# A nanobody at the surface of a GntR regulator

The starting design is a 117-residue nanobody that sits against a largely helical face of a GntR family transcriptional regulator from Vagococcus. All structures and effects here come from comparing computer predictions, and none is measured.

Target: MNLIIRNGPVPIYEQIYQQIKQQIMDGSLMPNQELPSIRALAKELNISVITIKKAYELLNNNDLTYSVPGKGNYVAEIDIAFQKKEVVQYIEEQLTELEQLAQTHDLSLQDIFTRRNQND

Starting nanobody: EVQLVESGGGLVQPGGSLRLSCVGSGRLFRFYSVGWYRQAPGQEPEFLARINTRGRTKYADSVKGRFTISRDLAKSTVYLQMDYLKPEDTAVYYCNANIWLLDLTAWGQGTQVTVSS

Predicted structure:
Amino acid sequence: MNLIIRNGPVPIYEQIYQQIKQQIMDGSLMPNQELPSIRALAKELNISVITIKKAYELLNNNDLTYSVPGKGNYVAEIDIAFQKKEVVQYIEEQLTELEQLAQTHDLSLQDIFTRRNQND
Amino acid sequence: EVQLVESGGGLVQPGGSLRLSCVGSGRLFRFYSVGWYRQAPGQEPEFLARINTRGRTKYADSVKGRFTISRDLAKSTVYLQMDYLKPEDTAVYYCNANIWLLDLTAWGQGTQVTVSS
């Protein structure tokens, strides 16, 4: 597991969460793979235990990981097909709203997509 | 954008019960996983419970067996049933909704729960 922590406006726990999430989603971290202990990762990154714990809790609360008492934290088995299906439906609802906005201004969302894809 | 409104807080005696409600706005609320947090003055927010889009629930150990989260999709509402309340449960209770894959998050303004004799 490779993490690159940067100074900047994004909190460190959020950077840790996002990078672990991305590695779970792209398969670099496999289902049921054990994550480094909170203490070991804190030491490796020279970051407080509290910060690592906050990132791990966020992963767990979103069902991206699970805890086994006395053993550690593990990558969850995620139904990727279901999750992507839900995102598509969410996007379709948003597209419906954009179509209504376009019609309010005598525009066609379809024409806008066609123009963007053809490029100027 | 989802907006969340909590209700159902108030003053209750130790051992009593309350049911909190979190009403989500708009058609998109059904895509959000919804959870409850609480914050006492001078403390960090504490996770309590979460219900995902498939109805699976998760609880913090501190409230397991006393609190129950549930969801009514038709009413766009998530409930937190709180039983056997203790003075230590006194806090502002916040509803949180998120779609983790999209990094979308919304918070309510909170509802006060006070457990006192």

Numbering is sequential along each chain, with no antibody scheme. The binder's CDR1 lies on target Y90 and E93, while CDR2 reaches from N60 and D63 to F82 and E86. In CDR3, W100 nestles among target residues including K21, M25 and L64, and nearby aliphatic side chains cover V87 and Y90.

Each step mutates the incumbent, the best design so far. Mutated residues are always the binder's, and the partners they touch are the target's.

## Around target V87 and Y90

R30 grazes target Q89, and L102 rests on V87 and Y90. Does R30L+L102Y strengthen predicted binding? No, it weakens greatly, and no reliable pose emerges. Tyrosine may be too bulky here, or the arginine may be missed.

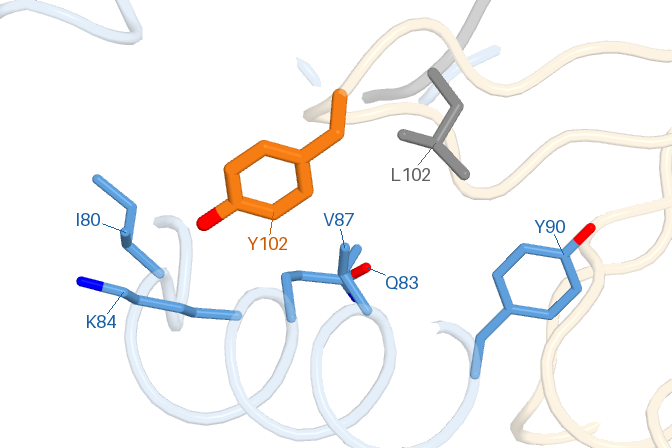
L102Y is shown near target V87 and Y90, with the old side chain gray, the new one orange and target residues blue. The close-ups each come from a single predicted structure, whose polar contacts are dashed; the text follows the consensus of the predictions, so the two can differ.

R56 brushes target D63, while L101 lies against M25, Q83 and V87. Is R56K+L101F predicted to make a stronger binder or a weaker one? A much weaker one. Its placement is uncertain, so the contacts cannot assign blame.

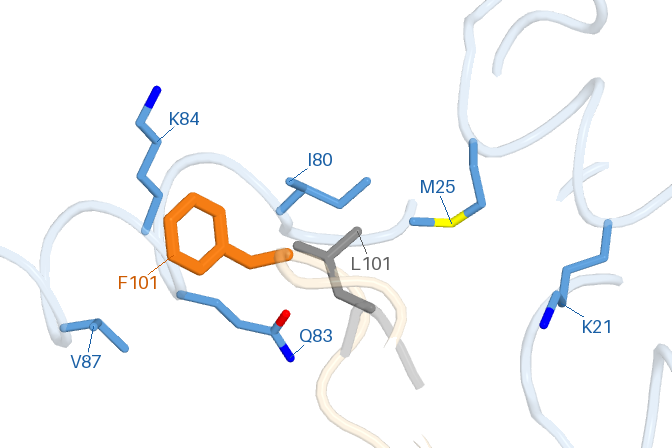
L101F is shown among target M25, Q83 and V87.

L28 leans on target Y90 and E93, and N98 scarcely reaches N62. Would L28Q+N98L bind less well than the incumbent? No, it is predicted to bind better, and both mutations are kept. Q28 stays on Y90 and hydrogen-bonds to Q94, L98 settles against N62, and binder R30 gains a salt bridge to target E93. Either the amide's polar partner or the leucine's closer fit could account for the gain.

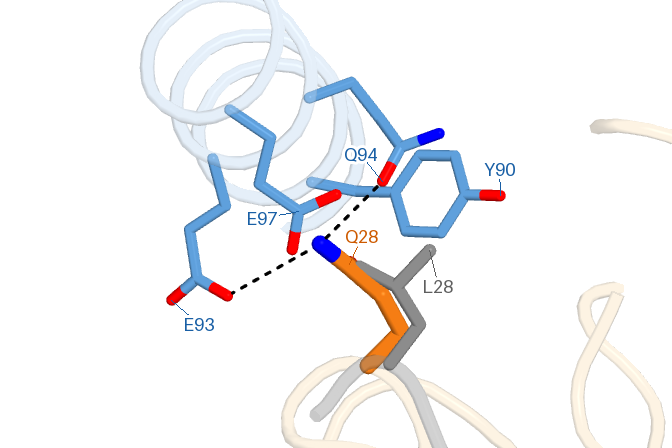
L28Q is shown with target Y90, E93 and Q94.

Q28 now meets target Y90 and Q94, while F31 spans E86, Q89, Y90 and E93. How does Q28S+F31L rate for predicted binding? Harmful, most likely. S28 keeps Y90 but trades the Q94 bond for a backbone hydrogen bond with E93, and L31 reaches only Q89 and Y90. The smaller pair probably covers this helix less fully.

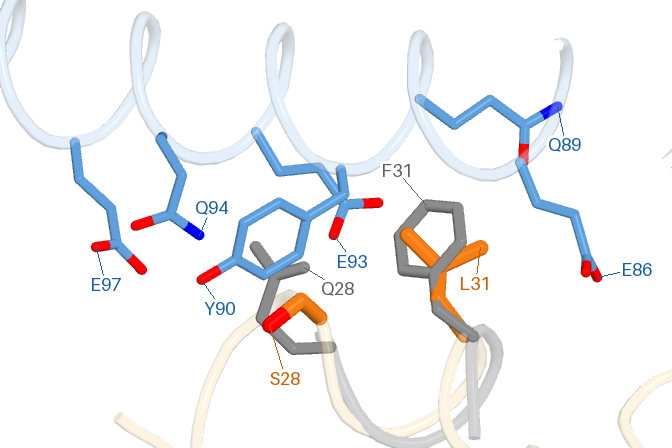
Q28S+F31L is shown along target Q89, Y90, E93 and Q94.

I99 and L104 both press on target Y90. Does I99L+L104V bring stronger binding? No, predicted binding falls sharply, with no dependable pose. Both replacements remain hydrophobic, which suggests that branching or reach matters at one or both positions.

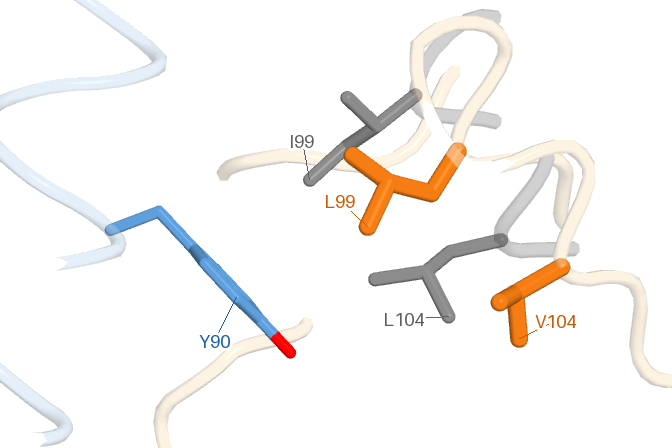
I99L+L104V is shown around target Y90.

## CDR2 at target F82

T53 touches and hydrogen-bonds to target E86, while R54 pairs with the charge of D79 and lies on F82. Is T53I+R54E the stronger binder or the weaker? The stronger, by prediction, and it becomes the incumbent. I53 contacts F82, Q83 and E86, and E54 keeps F82 while hydrogen-bonding to Q83. Binder R30, N52 and W100 also gain polar contacts. Added hydrophobic packing on F82 may outweigh the lost bonds, though neither mutation is tested alone.

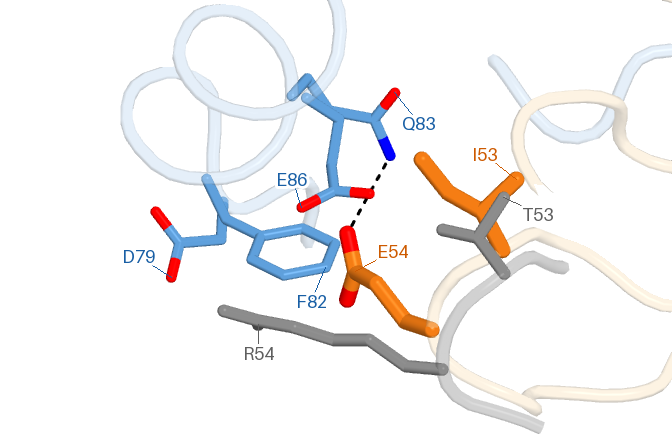
T53I+R54E is shown with target D79, F82, Q83 and E86.

## Along the helix from V87 to E93

L102 sits on target V87 and Y90. Would L102I bind less well? No, it is expected to bind better, and it is carried forward. I102 touches the same residues, and a few contacts elsewhere disappear, so the contacts do not explain the gain. Branching closer to the backbone may simply fit better.

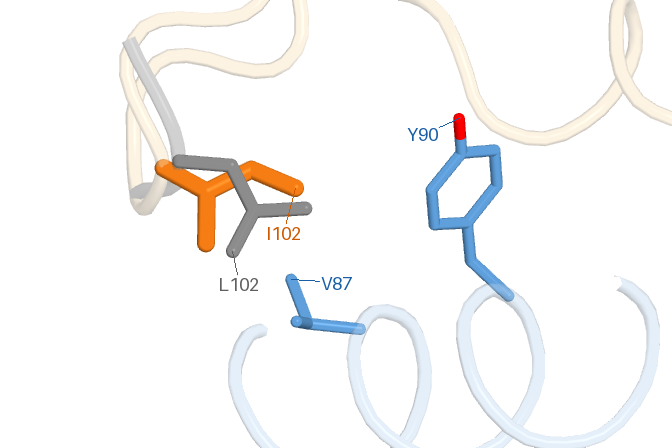
L102I is shown against target V87 and Y90.

R30 holds a salt bridge with target E93. How does R30Y rate? Very harmful to predicted binding, leaving no trustworthy pose. A neutral ring cannot replace that charge pairing, and its shape may also fit poorly.

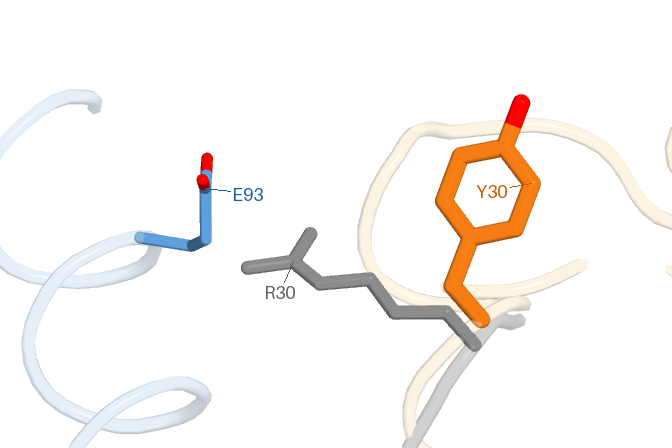
R30Y is shown beside target E93.

## The N61–D63 patch and the acidic edge

R50 hydrogen-bonds to the backbone of target N61 and lies against N62. Does R50L improve binding? No, modelled binding weakens greatly. L50 touches D63 instead, and new contacts elsewhere fail to compensate. Leucine's side chain cannot donate the hydrogen bond, a plausible cause.

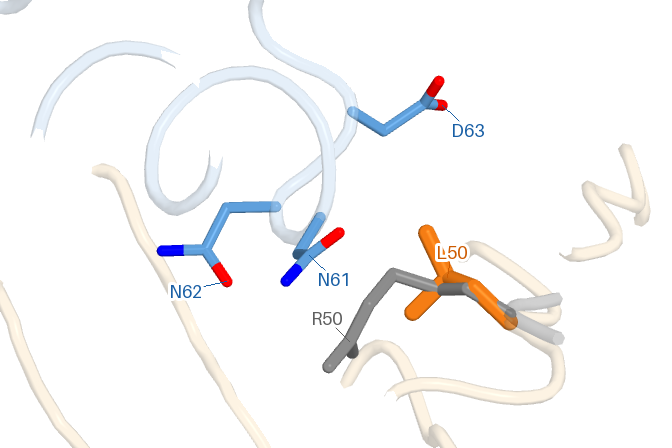
R50L is shown with target N61, N62 and D63.

R27 by now forms a salt bridge with target E97. Is R27G a stronger binder or a weaker one? Neither; predicted binding is about equal, and the incumbent stays. Glycine makes no lasting contact, so this bridge seems to contribute little, as is common for charge pairs exposed to water.

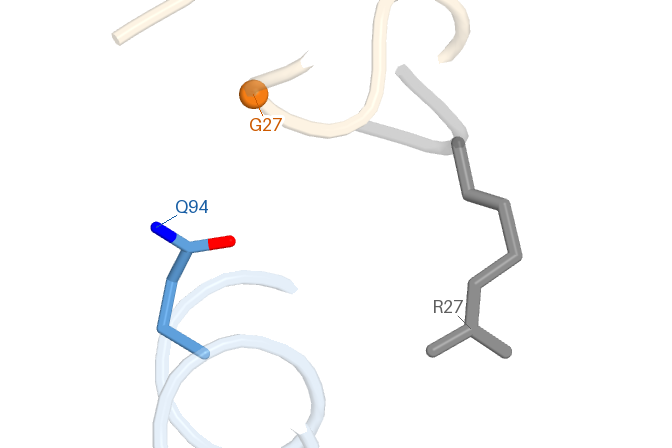
R27G is shown near target Q94, with the old binder laid onto the new pose.

R50 engages target N61 and N62, and L98 also rests on N62. Would R50K+L98I bind less well? Yes, far less well in the prediction, with no settled pose. Lysine keeps the charge but lacks arginine's reach and flat hydrogen-bonding group. That may matter, although L98I could contribute.

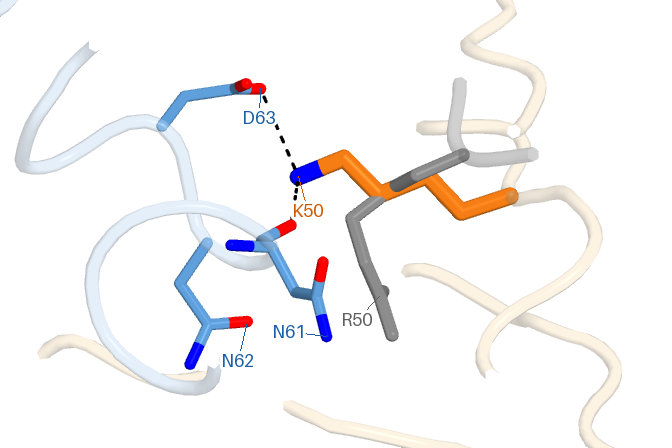
R50K is shown beside target N61, N62 and D63.

## The loops across the helical face

R56 only skims target E77, while I102 covers V87 and Y90. How does R56K+I102V rate for predicted binding? Very harmful, most likely, and the pose is unresolved. Valine may be too short, but R56K appears in both this loss and an earlier one, so it is also suspect.

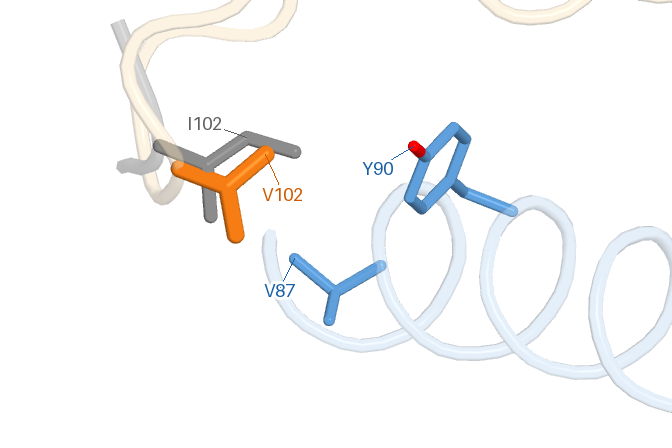
I102V is shown with target V87 and Y90.

R27 pairs with target E97, and E54 leans on F82. Does R27K+E54V strengthen binding? No, it is computed to be much weaker. K27 just brushes E93, V54 stays on F82, and binder R50 slips off target N62. Since glycine is tolerated at 27, E54V seems the likelier cause, though it is not isolated.

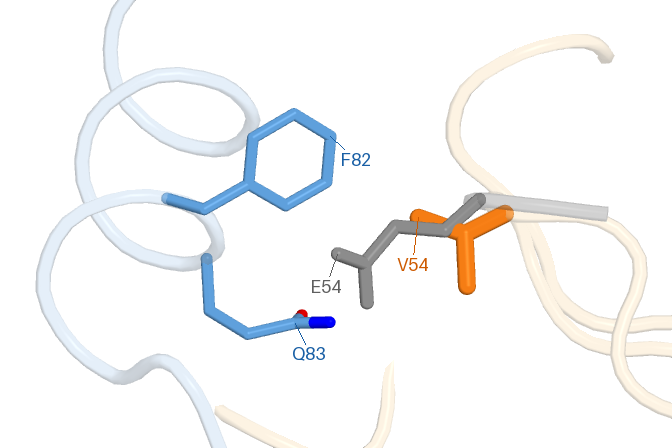
E54V is shown with target F82 and Q83.

Q28 lies on target Y90 and Q94, and I53 on F82 and E86. Does Q28S+I53P make a stronger binder or a weaker one? A far weaker one, as modelled. S28 shifts to Q89 and hydrogen-bonds with E93, while P53 keeps only F82. Binder R30 loses its E93 bridge, and F31 leaves target Y90 and E93. The new hydrogen bonds apparently cannot offset this disturbance of CDR1, and proline may also strain CDR2.

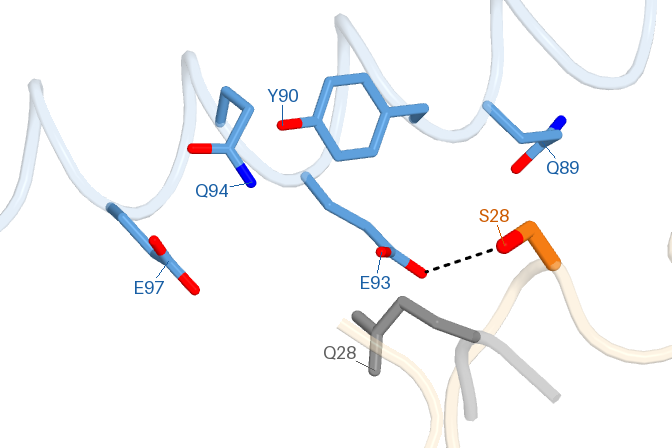
Q28S is shown near target Q89, Y90 and E93.

R27 bridges to target E97, and F31 covers Q89, Y90 and E93. Would R27K+F31K bind less well? Yes, predicted binding drops steeply, and no clear pose remains. With the earlier loss involving F31L, this suggests that the surface prefers an aromatic ring at 31, even though acidic residues are near enough to attract lysine.

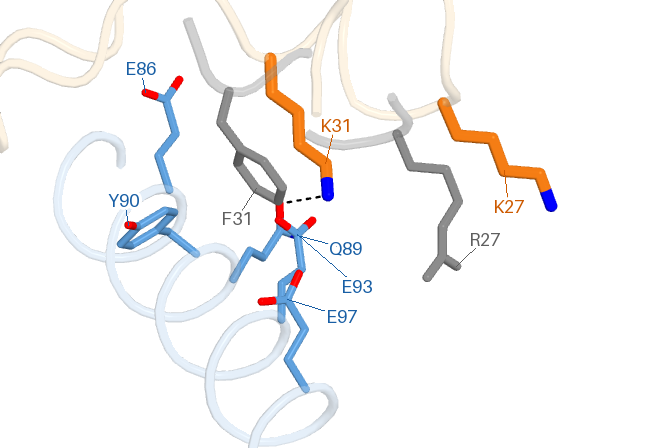
R27K+F31K is shown along target Q89, Y90, E93 and E97.

R50 still holds the backbone of target N61 and touches N62. How does R50Y rate? Very harmful to expected binding, with no reliable placement. Tyrosine offers size and a hydrogen-bond donor, but this site may need arginine's particular combination of charge and geometry.

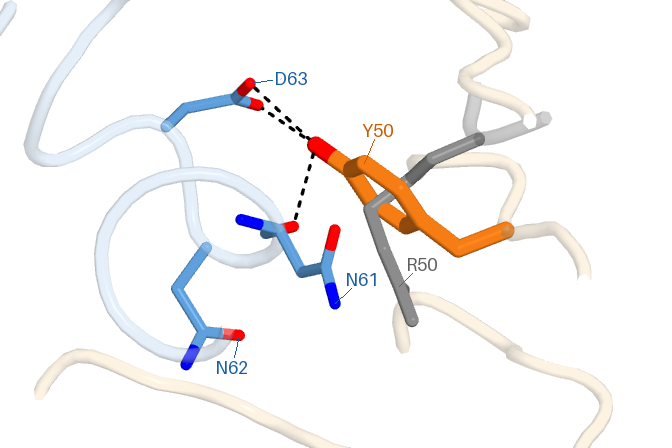
R50Y is shown next to target N61, N62 and D63.

I99 touches target Y90, while L101 contacts M25, K84 and V87 and makes a backbone hydrogen bond to K21. Does I99M+L101F bring stronger binding? No; predicted binding roughly matches that of the incumbent, which is retained. M99 stays on Y90, and F101 adds I80 and Q83 but lacks the K21 bond, perhaps an even trade. That phenylalanine fits here casts further suspicion on its earlier companion, R56K.

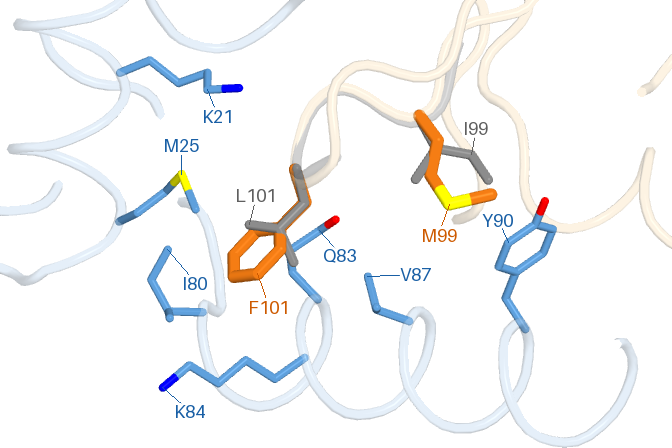
I99M+L101F is shown with target K21, M25, I80, Q83, V87 and Y90.

## The whole interface

The best design carries L28Q+T53I+R54E+N98L+L102I and is predicted to bind far better than the start, with a confidently modelled interface.

Final nanobody: EVQLVESGGGLVQPGGSLRLSCVGSGRQFRFYSVGWYRQAPGQEPEFLARINIEGRTKYADSVKGRFTISRDLAKSTVYLQMDYLKPEDTAVYYCNALIWLIDLTAWGQGTQVTVSS

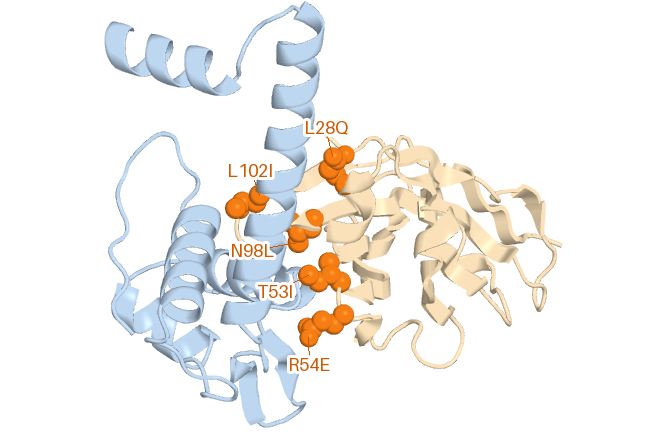
The final complex is shown with the target pale blue, the binder pale orange and the side chains that differ from the start as orange spheres.

The predictions favor a hydrophobic CDR3 spread over target M25, V87 and Y90, with isoleucine preferred to leucine at binder position 102. Binder W100 packs broadly and D103 pairs with target K21, though neither is tested by mutation. Around this core, the favored binder has arginine at 30 for target E93, arginine at 50 for the N61 backbone, and probably an aromatic ring at 31. Q28 with L98, and I53 with E54, help as pairs.

Binder position 27 can give up its side chain, and 99 and 101 together accept methionine and phenylalanine. The predictions argue against replacing R30 or R50. Less certainly, because the mutations come in pairs, they also disfavor smaller side chains at 28, 31, 102 or 104, tyrosine at 102, proline at 53, valine at 54 and lysine at 56.